The starting design is a nanobody modelled against formylmethanofuran dehydrogenase subunit D.

Target: MTLNAILITGRTINQGATIENKTSSDYQEATAYCELNPKDIGILGISPGSRVLVKTDHGDVVVKLKENIGNPDGMAFIPMGPWANAVVDPDTKGCGMPGFKGIPARIEPTDKKVLLMKELIARYK

Starting nanobody: QVQLQESGGGLVQPGGSLRLSCIASGRVSSLDMMGWFRQVPGKERTFVSGIILAIGITYYVNSVKGRFTISRDRAKNTVYLQMNSLKPEDTAVYYCAARNFGLSPTYWGQGTQVTVSS

Backbone model:
């Protein structure tokens, strides 16, 4: 199943704790995910922790799915970082910038792996 | 911490309108989102509407689209929910919610009762 959402990106408290080592597994855990609320996860028919392919007009990326009961219906959230950069307009860079309008996204389950930081850099150098 | 104060609930006939307000106080400069949930006795709290404070992007549950409008006054740390064309099924306690991006706790108000009845 495919979910249509508006993608938002921004900084989180947890990623701030890992920023000194952006190549660490802790940094990947803190930034390589997409949050959806439980209702929207139900549309995808998969469990939290599964992998999803997030597609926008700017690209695509595979990230892990996380549940957040407090998020609005139709909101997809990926923390600011290398994985979010694969799917956002490089000129606006995310929430909080003038002109950021939210990004239409399609989200679907995938068996593809979440790329490592090095693999992401090689992909869109 | 953040404290939330709702107002504007009440009794209204079907087809009527109400305007809810929620004022945030405390450590409000770090808030990313505010919005409204509602709860009918015996059921869990459900999403109604939300707004991204910095950029004004809004979200609505399908059952209220076209009838409810969320807005914000950033200077007053206040969000509003204009509820038009109210139906009996909109009867609930409406809770203001505020949160940061990511897996952070949600701050809740005390709730305000909205009753739509003849």
């Amino acid at each position: 199943m495919t979910l249509n959402a508006i993608l938002i990106t921004g900084r989180t408290i947890n990623q701030g704790a890992t920023i000194e080592n952006k190549t660490s597994s802790d940094y990947q855990e803190a930034t390589a995910y997409c949050e959806l609320n439980p209702k929207d996860i139900g549309i995808l028919g998969i469990s939290p922790g599964s992998r999803v392919l997030v597609k926008t007009d700017h690209g695509d990326v595979v990230v892990k799915l996380k549940e957040n009961i407090g998020n609005p219906d139709g909101m997809a959230f990926i923390p600011m970082g290398p994985w979010a950069n694969a799917v956002v307009d490089p000129d606006t860079k995310g929430c909080g910038m003038p002109g950021f309008k939210g990004i239409p996204a399609r989200i679907e389950p995938t068996d593809k792996k979440v790329l490592l930081m090095k693999e992401l850099i090689a992909r869109y150098k | 911490q953040v404290q939330l104060q709702e107002s504007g609930g009440g009794l209204v006939q079907p087809g009527g309108s109400l305007r809810l307000s929620c004022i945030a106080s405390g450590r409000v400069s770090s808030l990313d989102m505010m919005g409204w949930f509602r709860q009918v006795p015996g059921k869990e709290r459900t999403f109604v509407s939300g707004i991204i404070l910095a950029i004004g992007i809004t979200y609505y549950v399908n059952s209220v689209k076209g009838r409810f409008t969320i807005s914000r006054d950033r200077a007053k740390n206040t969000v509003y929910l204009q509820m038009n064309s109210l139906k009996p099924e909109d009867t609930a306690v409406y809770y203001c919610a505020a949160r940061n991006f990511g897996l952070s706790p949600t701050y809740w108000g005390q709730g305000t009762q909205v009753t739509v009845s003849s």

Numbering runs sequentially along each chain, without an antibody scheme. The binder's Phe101 in CDR3 rests on the target's Ile8, Gly10, Met75, Phe77 and Cys95. From CDR2, Tyr59 covers target Ile6, Pro72, Gly74 and Met75, while framework Phe37 and Phe47 meet the target loop spanning Gly70 to Asp73. All structures and outcomes here are computed, and none has been tested experimentally. Every swap is in the binder.

## Design 1

What does Tyr59→His + Phe101→Tyr + Thr106→His do?

Prediction: It is expected to hurt badly, and is dropped. No reliable pose emerges. Making positions 59 and 101 more polar may disfavor their contacts with the target's oily Ile6, Ile8 and Met75.

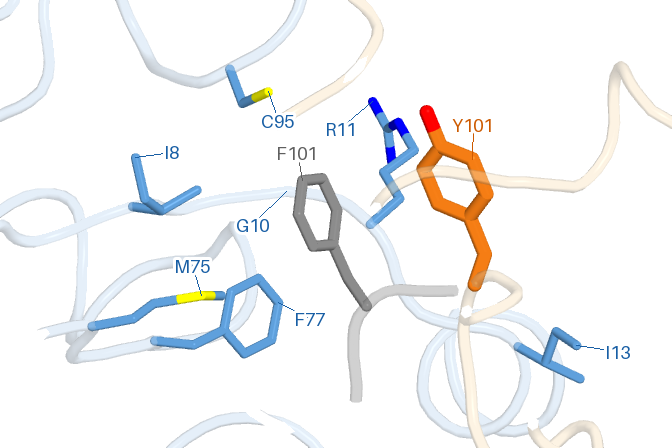
Phe101→Tyr overlaid on the earlier pose near target Ile8, Met75 and Phe77, with the old side chain gray, the new orange and target residues blue. Each close-up shows one of several predicted models, with close polar atoms joined by dashes; only those that persist from model to model count as bonds in the text.

## Design 2

How does Leu103→Glu + Thr106→Tyr fare?

Prediction: Predicted binding is greatly reduced, so neither swap stays. In CDR3, position 103 loses its packing on target Glu35 and Asn68, and its backbone hydrogen bond moves from Glu35 to Asn68, replacing binder Gly102's. Tyr106 leans on target Gly70, apparently without compensating.

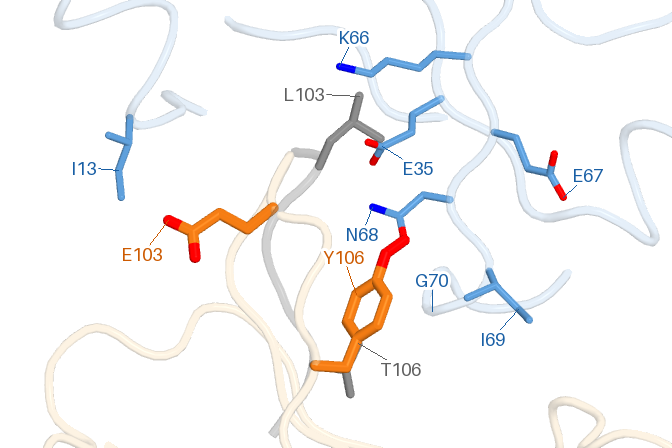
Leu103→Glu + Thr106→Tyr beside target Glu35, Asn68 and Gly70.

## Design 3

What follows from Ile57→Leu + Leu103→Ile?

Prediction: Predicted binding is improved, making this the best design so far. Leu57 in CDR2 still touches target Lys101, while Ile103 keeps target Asn68 but loses Glu35. Binder Phe37 also leaves target Gly70, so the contacts do not explain the gain.

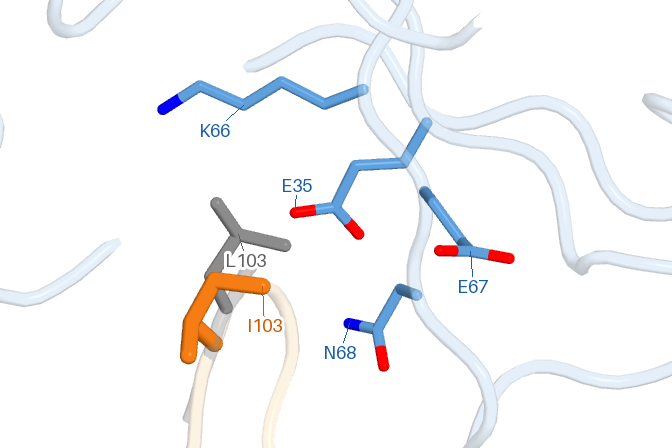
Leu103→Ile near target Glu35 and Asn68.

## Design 4

Does Tyr59→Met + Phe101→Leu + Gly102→Tyr help or hurt?

Prediction: It is expected to hurt, and is set aside. The pose shifts, with Tyr102 hydrogen-bonding to the target backbone from Gly10 to Thr12. Met59 loses target Ile6 and Gly74, and Leu101 keeps only Phe77. The new contacts seem not to repay the loss of two broad rings.

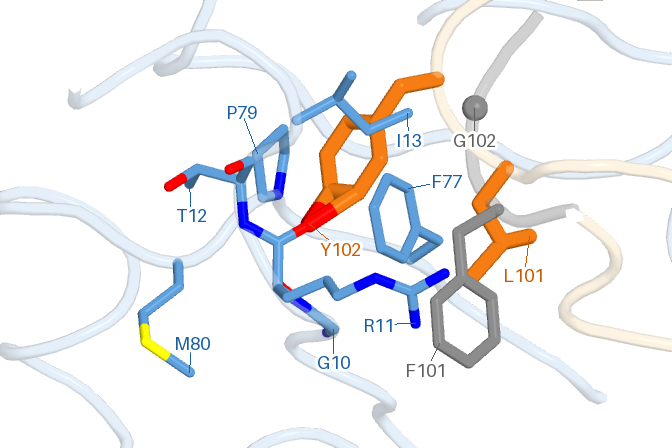
Gly102→Tyr + Phe101→Leu near target Gly10, Arg11, Thr12 and Phe77.

## Design 5

What about Ile52→Ser + Ile55→Thr + Phe101→Tyr?

Prediction: Predicted binding is sharply reduced, and the swaps are discarded. The complex has no dependable pose. The CDR2 isoleucines had covered target Ile8, Cys95 and Phe100, and three added hydroxyls probably suit this nonpolar surface poorly.

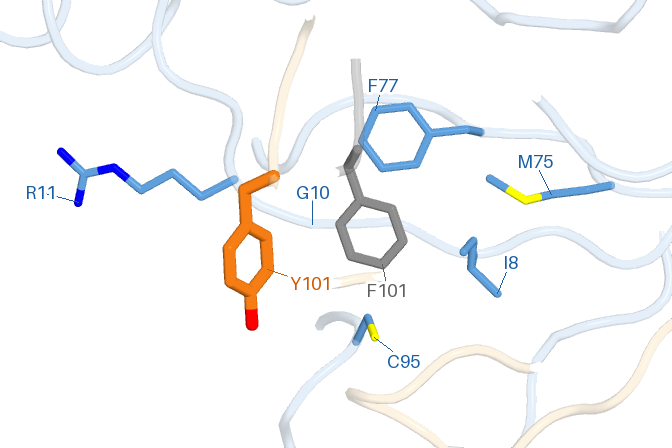
Phe101→Tyr overlaid on the earlier pose near target Ile8, Met75 and Phe77.

## Design 6

What is the effect of Phe101→Leu + Thr106→Val?

Prediction: The pair is expected to hurt and is not kept. Leu101 again holds only target Phe77, suggesting it is too small to span the patch. Val106 just grazes the target, and a new salt bridge from binder Arg99 to target Glu35 does not rescue the design.

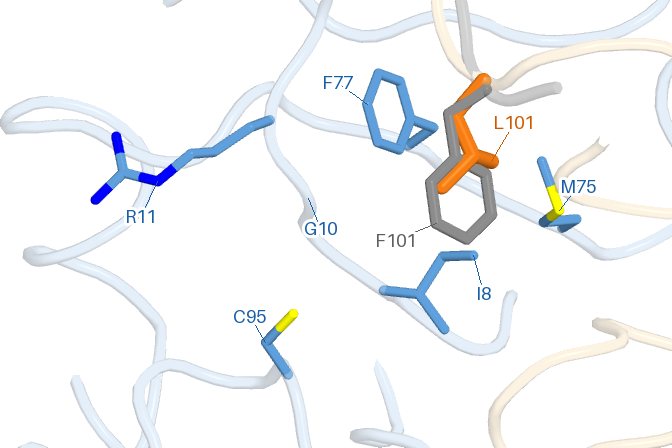
Phe101→Leu among target Ile8, Met75, Phe77 and Cys95.

## Design 7

How does Ser30→Ile + Ala54→Glu compare?

Prediction: Predicted binding is reduced, so both are dropped. Position 30 in CDR1 makes no lasting contact either way, and position 54 in CDR2 loses a faint touch on target Gly96. Binder Phe101 slips off target Met75 and Cys95, so the cost may be indirect.

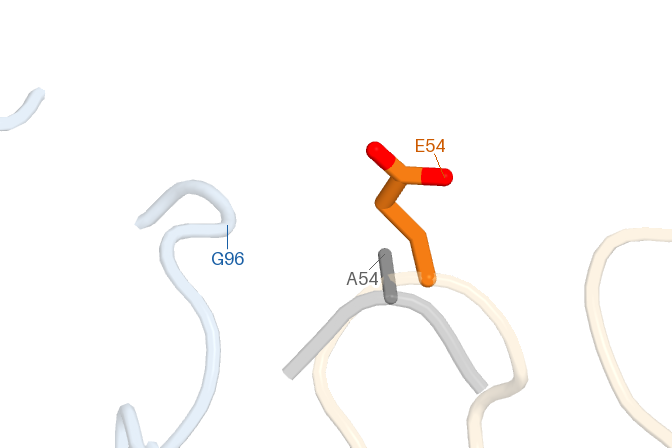
Ala54→Glu near target Gly96.

## Design 8

What happens with Ala54→Tyr + Leu57→Ser + Thr106→Met?

Prediction: These swaps are expected to hurt severely and go no further. The binder's placement becomes uncertain. Serine may be too short to replace leucine against target Lys101, or the larger side chains may crowd target Gly96 and Gly70.

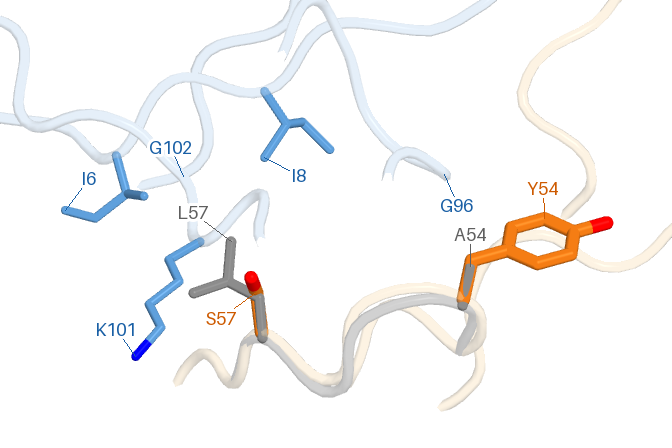
Leu57→Ser + Ala54→Tyr overlaid on the earlier pose near target Gly96 and Lys101.

## Design 9

Where does Tyr59→Lys + Ile103→Gln lead?

Prediction: Predicted binding is much reduced, and neither is retained. No trustworthy pose is found. Lysine would put a charge where a ring covered target Ile6, Pro72 and Met75, a likelier liability than glutamine beside polar Asn68.

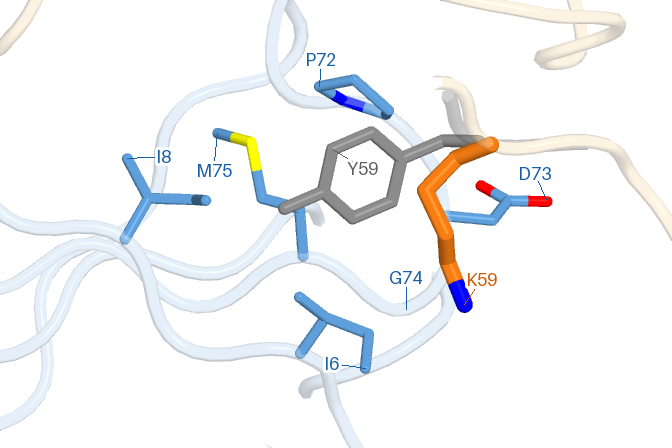
Tyr59→Lys near target Ile6, Pro72 and Met75.

## Design 10

What comes of Ile55→Lys + Leu57→Arg + Ile103→Thr?

Prediction: The set is expected to hurt greatly and is abandoned. The binder has no convincing placement. Two positive charges replace hydrophobic contacts with target Phe100 and Lys101, and that lysine may repel them.

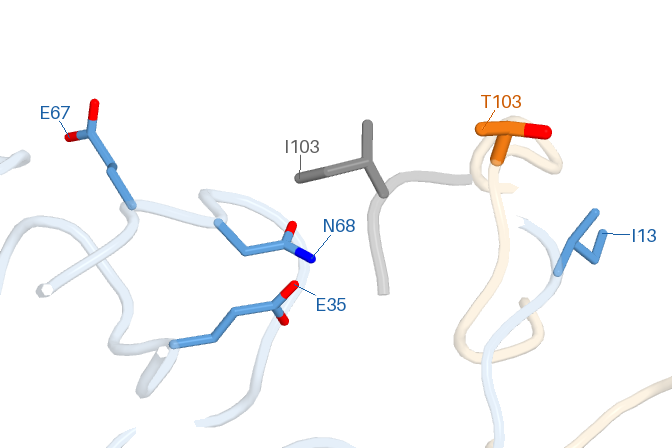
Ile103→Thr overlaid on the earlier pose near target Glu35 and Asn68.

## Design 11

How does Ala54→Glu + Tyr59→Phe + Thr106→Val perform?

Prediction: It is expected to help, and becomes the best design so far. Phe59 gives up a hydrogen bond to target Ile6's backbone but still covers Ile6, Pro72 and Met75, suggesting the ring matters more than the hydroxyl. Glu54 and Val106 only brush the target. Binder Arg99 gains a salt bridge to target Glu35, although binder Phe101 loses some packing. No swap can take sole credit.

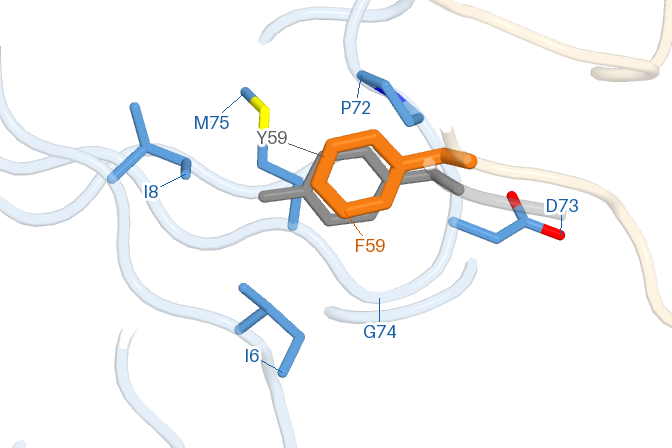
Tyr59→Phe against target Ile6, Pro72 and Met75.

## Design 12

What does Met33→Leu + Leu57→Val + Ile103→Glu bring?

Prediction: Predicted binding is improved, so this is now the best design so far. Leu33 in CDR1 keeps target Pro72 but releases Met75, and Val57 keeps Lys101 but releases Ile8. Binder Phe101 and Phe59 pick up Met75 and Ile8 respectively, so smaller neighbors may let the rings settle. Glu103 merely skims target Ile13 and Asn68.

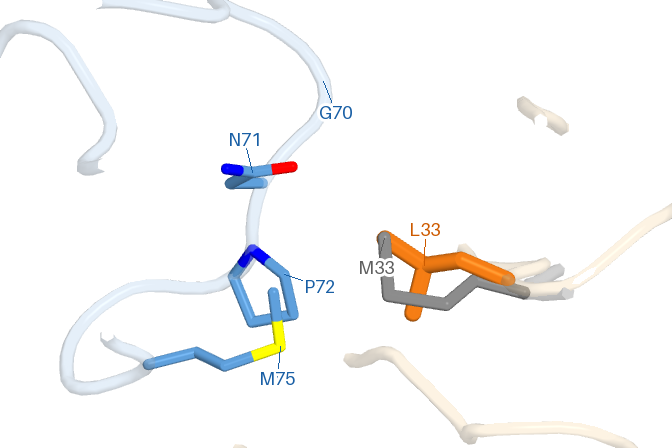
Met33→Leu beside target Pro72 and Met75.

## Design 13

What results from Leu33→Ile + Glu103→Gln + Ser104→Asp?

Prediction: Predicted binding is essentially unchanged, and the best design so far stands. Ile33 gains target Met75 as binder Phe101 loses it, perhaps an even trade. Gln103 stays peripheral, and Asp104 keeps the backbone hydrogen bond to target Asn68.

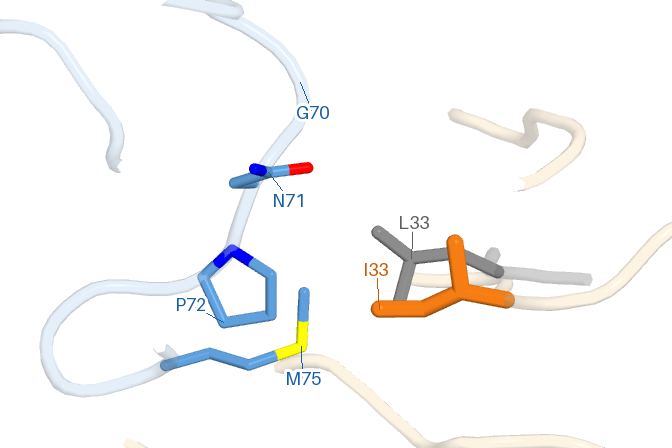
Leu33→Ile beside target Pro72 and Met75.

## Design 14

How does Leu33→Asn + Phe101→Tyr + Gly102→His turn out?

Prediction: It is expected to hurt considerably and is dropped. Asn33 loses target Pro72, Tyr101 loses Ile8, and His102 lacks glycine's backbone hydrogen bond to Asn14. Added polarity in the hydrophobic core is a plausible cause.

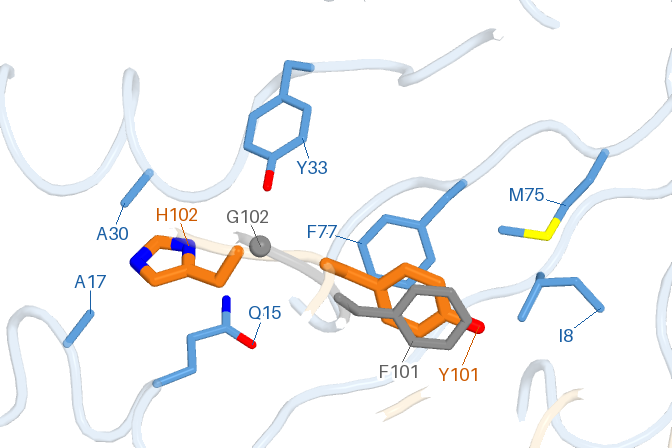
Phe101→Tyr + Gly102→His near target Ile8, Tyr33, Met75 and Phe77.

## Design 15

What does Ile52→Asp + Ile55→Leu + Val106→Pro change?

Prediction: Predicted binding is heavily reduced, so none carries forward. No credible pose remains. Aspartate would bring a charge against target Ile8, while proline could distort CDR3 where valine rested on target Gly70.

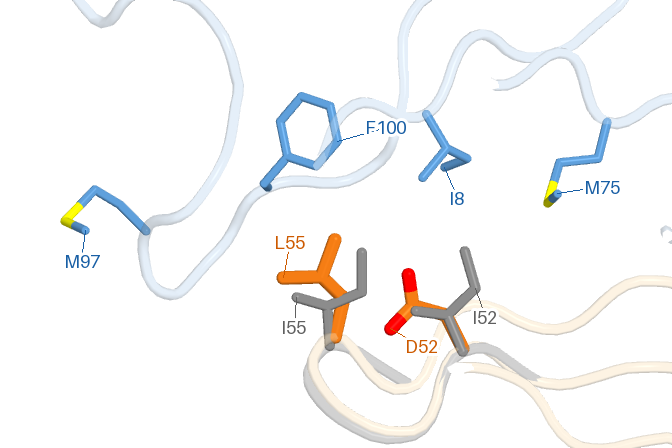
Ile55→Leu + Ile52→Asp overlaid on the earlier pose near target Ile8 and Phe100.

## Design 16

And Ile52→Glu + Ile55→Met?

Prediction: The pair is expected to hurt badly and is discarded. The pose is again unresolved. An acid beside target Ile8 is one suspect, though methionine may also fit target Phe100 less well than isoleucine does.

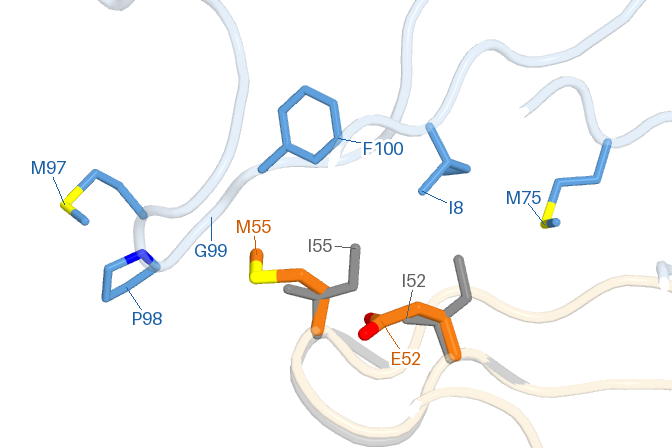
Ile55→Met + Ile52→Glu overlaid on the earlier pose near target Ile8 and Phe100.

## Design 17

What is the outcome of Ile55→Val + Phe59→Gln + Arg99→Lys?

Prediction: Predicted binding is greatly reduced, and the swaps are left behind. Lys99 preserves the salt bridge to target Glu35. Val55 only grazes target Phe100, however, and Gln59 loses Ile6 and Ile8 while hydrogen-bonding to Gly74's backbone. Lost hydrophobic packing probably dominates.

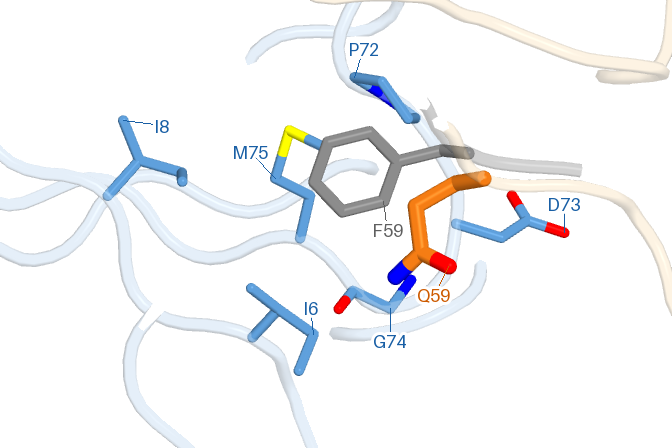
Phe59→Gln near target Ile6, Ile8 and Gly74.

## Design 18

How does Arg99→Gln + Phe101→Val + Ser104→His do?

Prediction: It is expected to hurt and is not adopted. Neutral Gln99 loses the salt bridge to target Glu35 and the hydrogen bond to Asn71. Val101 reaches only target Phe77, and His104 trades a backbone bond to Asn68 for contact with Ile13. Any of these could contribute.

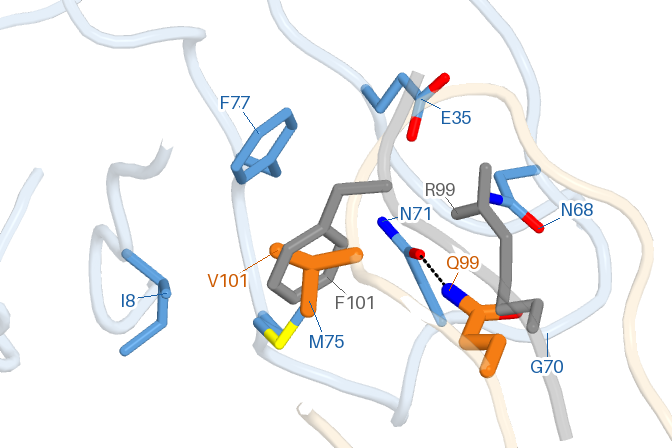
Arg99→Gln + Phe101→Val near target Glu35, Asn71 and Phe77.

## What the predictions favor

Design 12 is the best overall, with a confidently modelled interface and predicted binding much improved over the start. It carries Met33→Leu + Ala54→Glu + Ile57→Val + Tyr59→Phe + Leu103→Glu + Thr106→Val.

Final nanobody: QVQLQESGGGLVQPGGSLRLSCIASGRVSSLDLMGWFRQVPGKERTFVSGIILEIGVTFYVNSVKGRFTISRDRAKNTVYLQMNSLKPEDTAVYYCAARNFGESPVYWGQGTQVTVSS

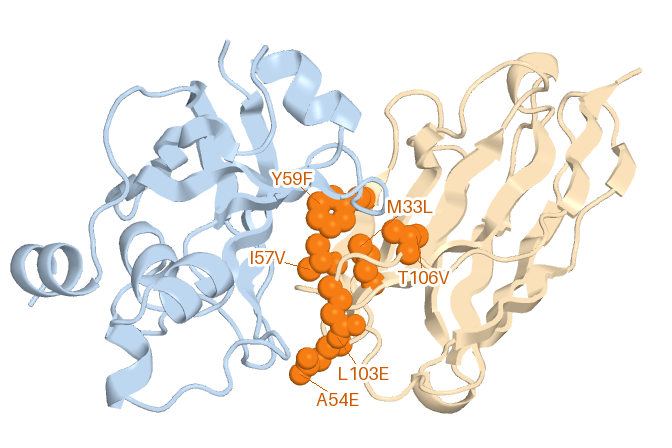
The final complex, with the target pale blue, the binder pale orange and side chains that differ from the start as orange spheres.

Because swaps come in groups, each position's preference is an inference. The predictions favor phenylalanines at binder positions 59 and 101, covering target Ile6, Ile8, Pro72, Met75 and Phe77. Around them, they favor isoleucines at 52 and 55 against target Ile8 and Phe100, and aliphatic side chains at 33 and 57 against Pro72 and Lys101.

Binder Phe37, Phe47 and Val106 rest on the target's Gly70 to Asp73 loop. Binder Arg99 pairs with target Glu35 and Asn71, while Gly102 and Ser104 make backbone hydrogen bonds to Asn14 and Asn68. Binder positions 54 and 103 lie at the edge and can accept glutamate, depending on the accompanying swaps.

The predictions argue against charged or strongly polar side chains at binder positions 33, 52, 55, 57 and 59, against a hydroxyl or a smaller side chain at 101, and against bulk at 102 or 106.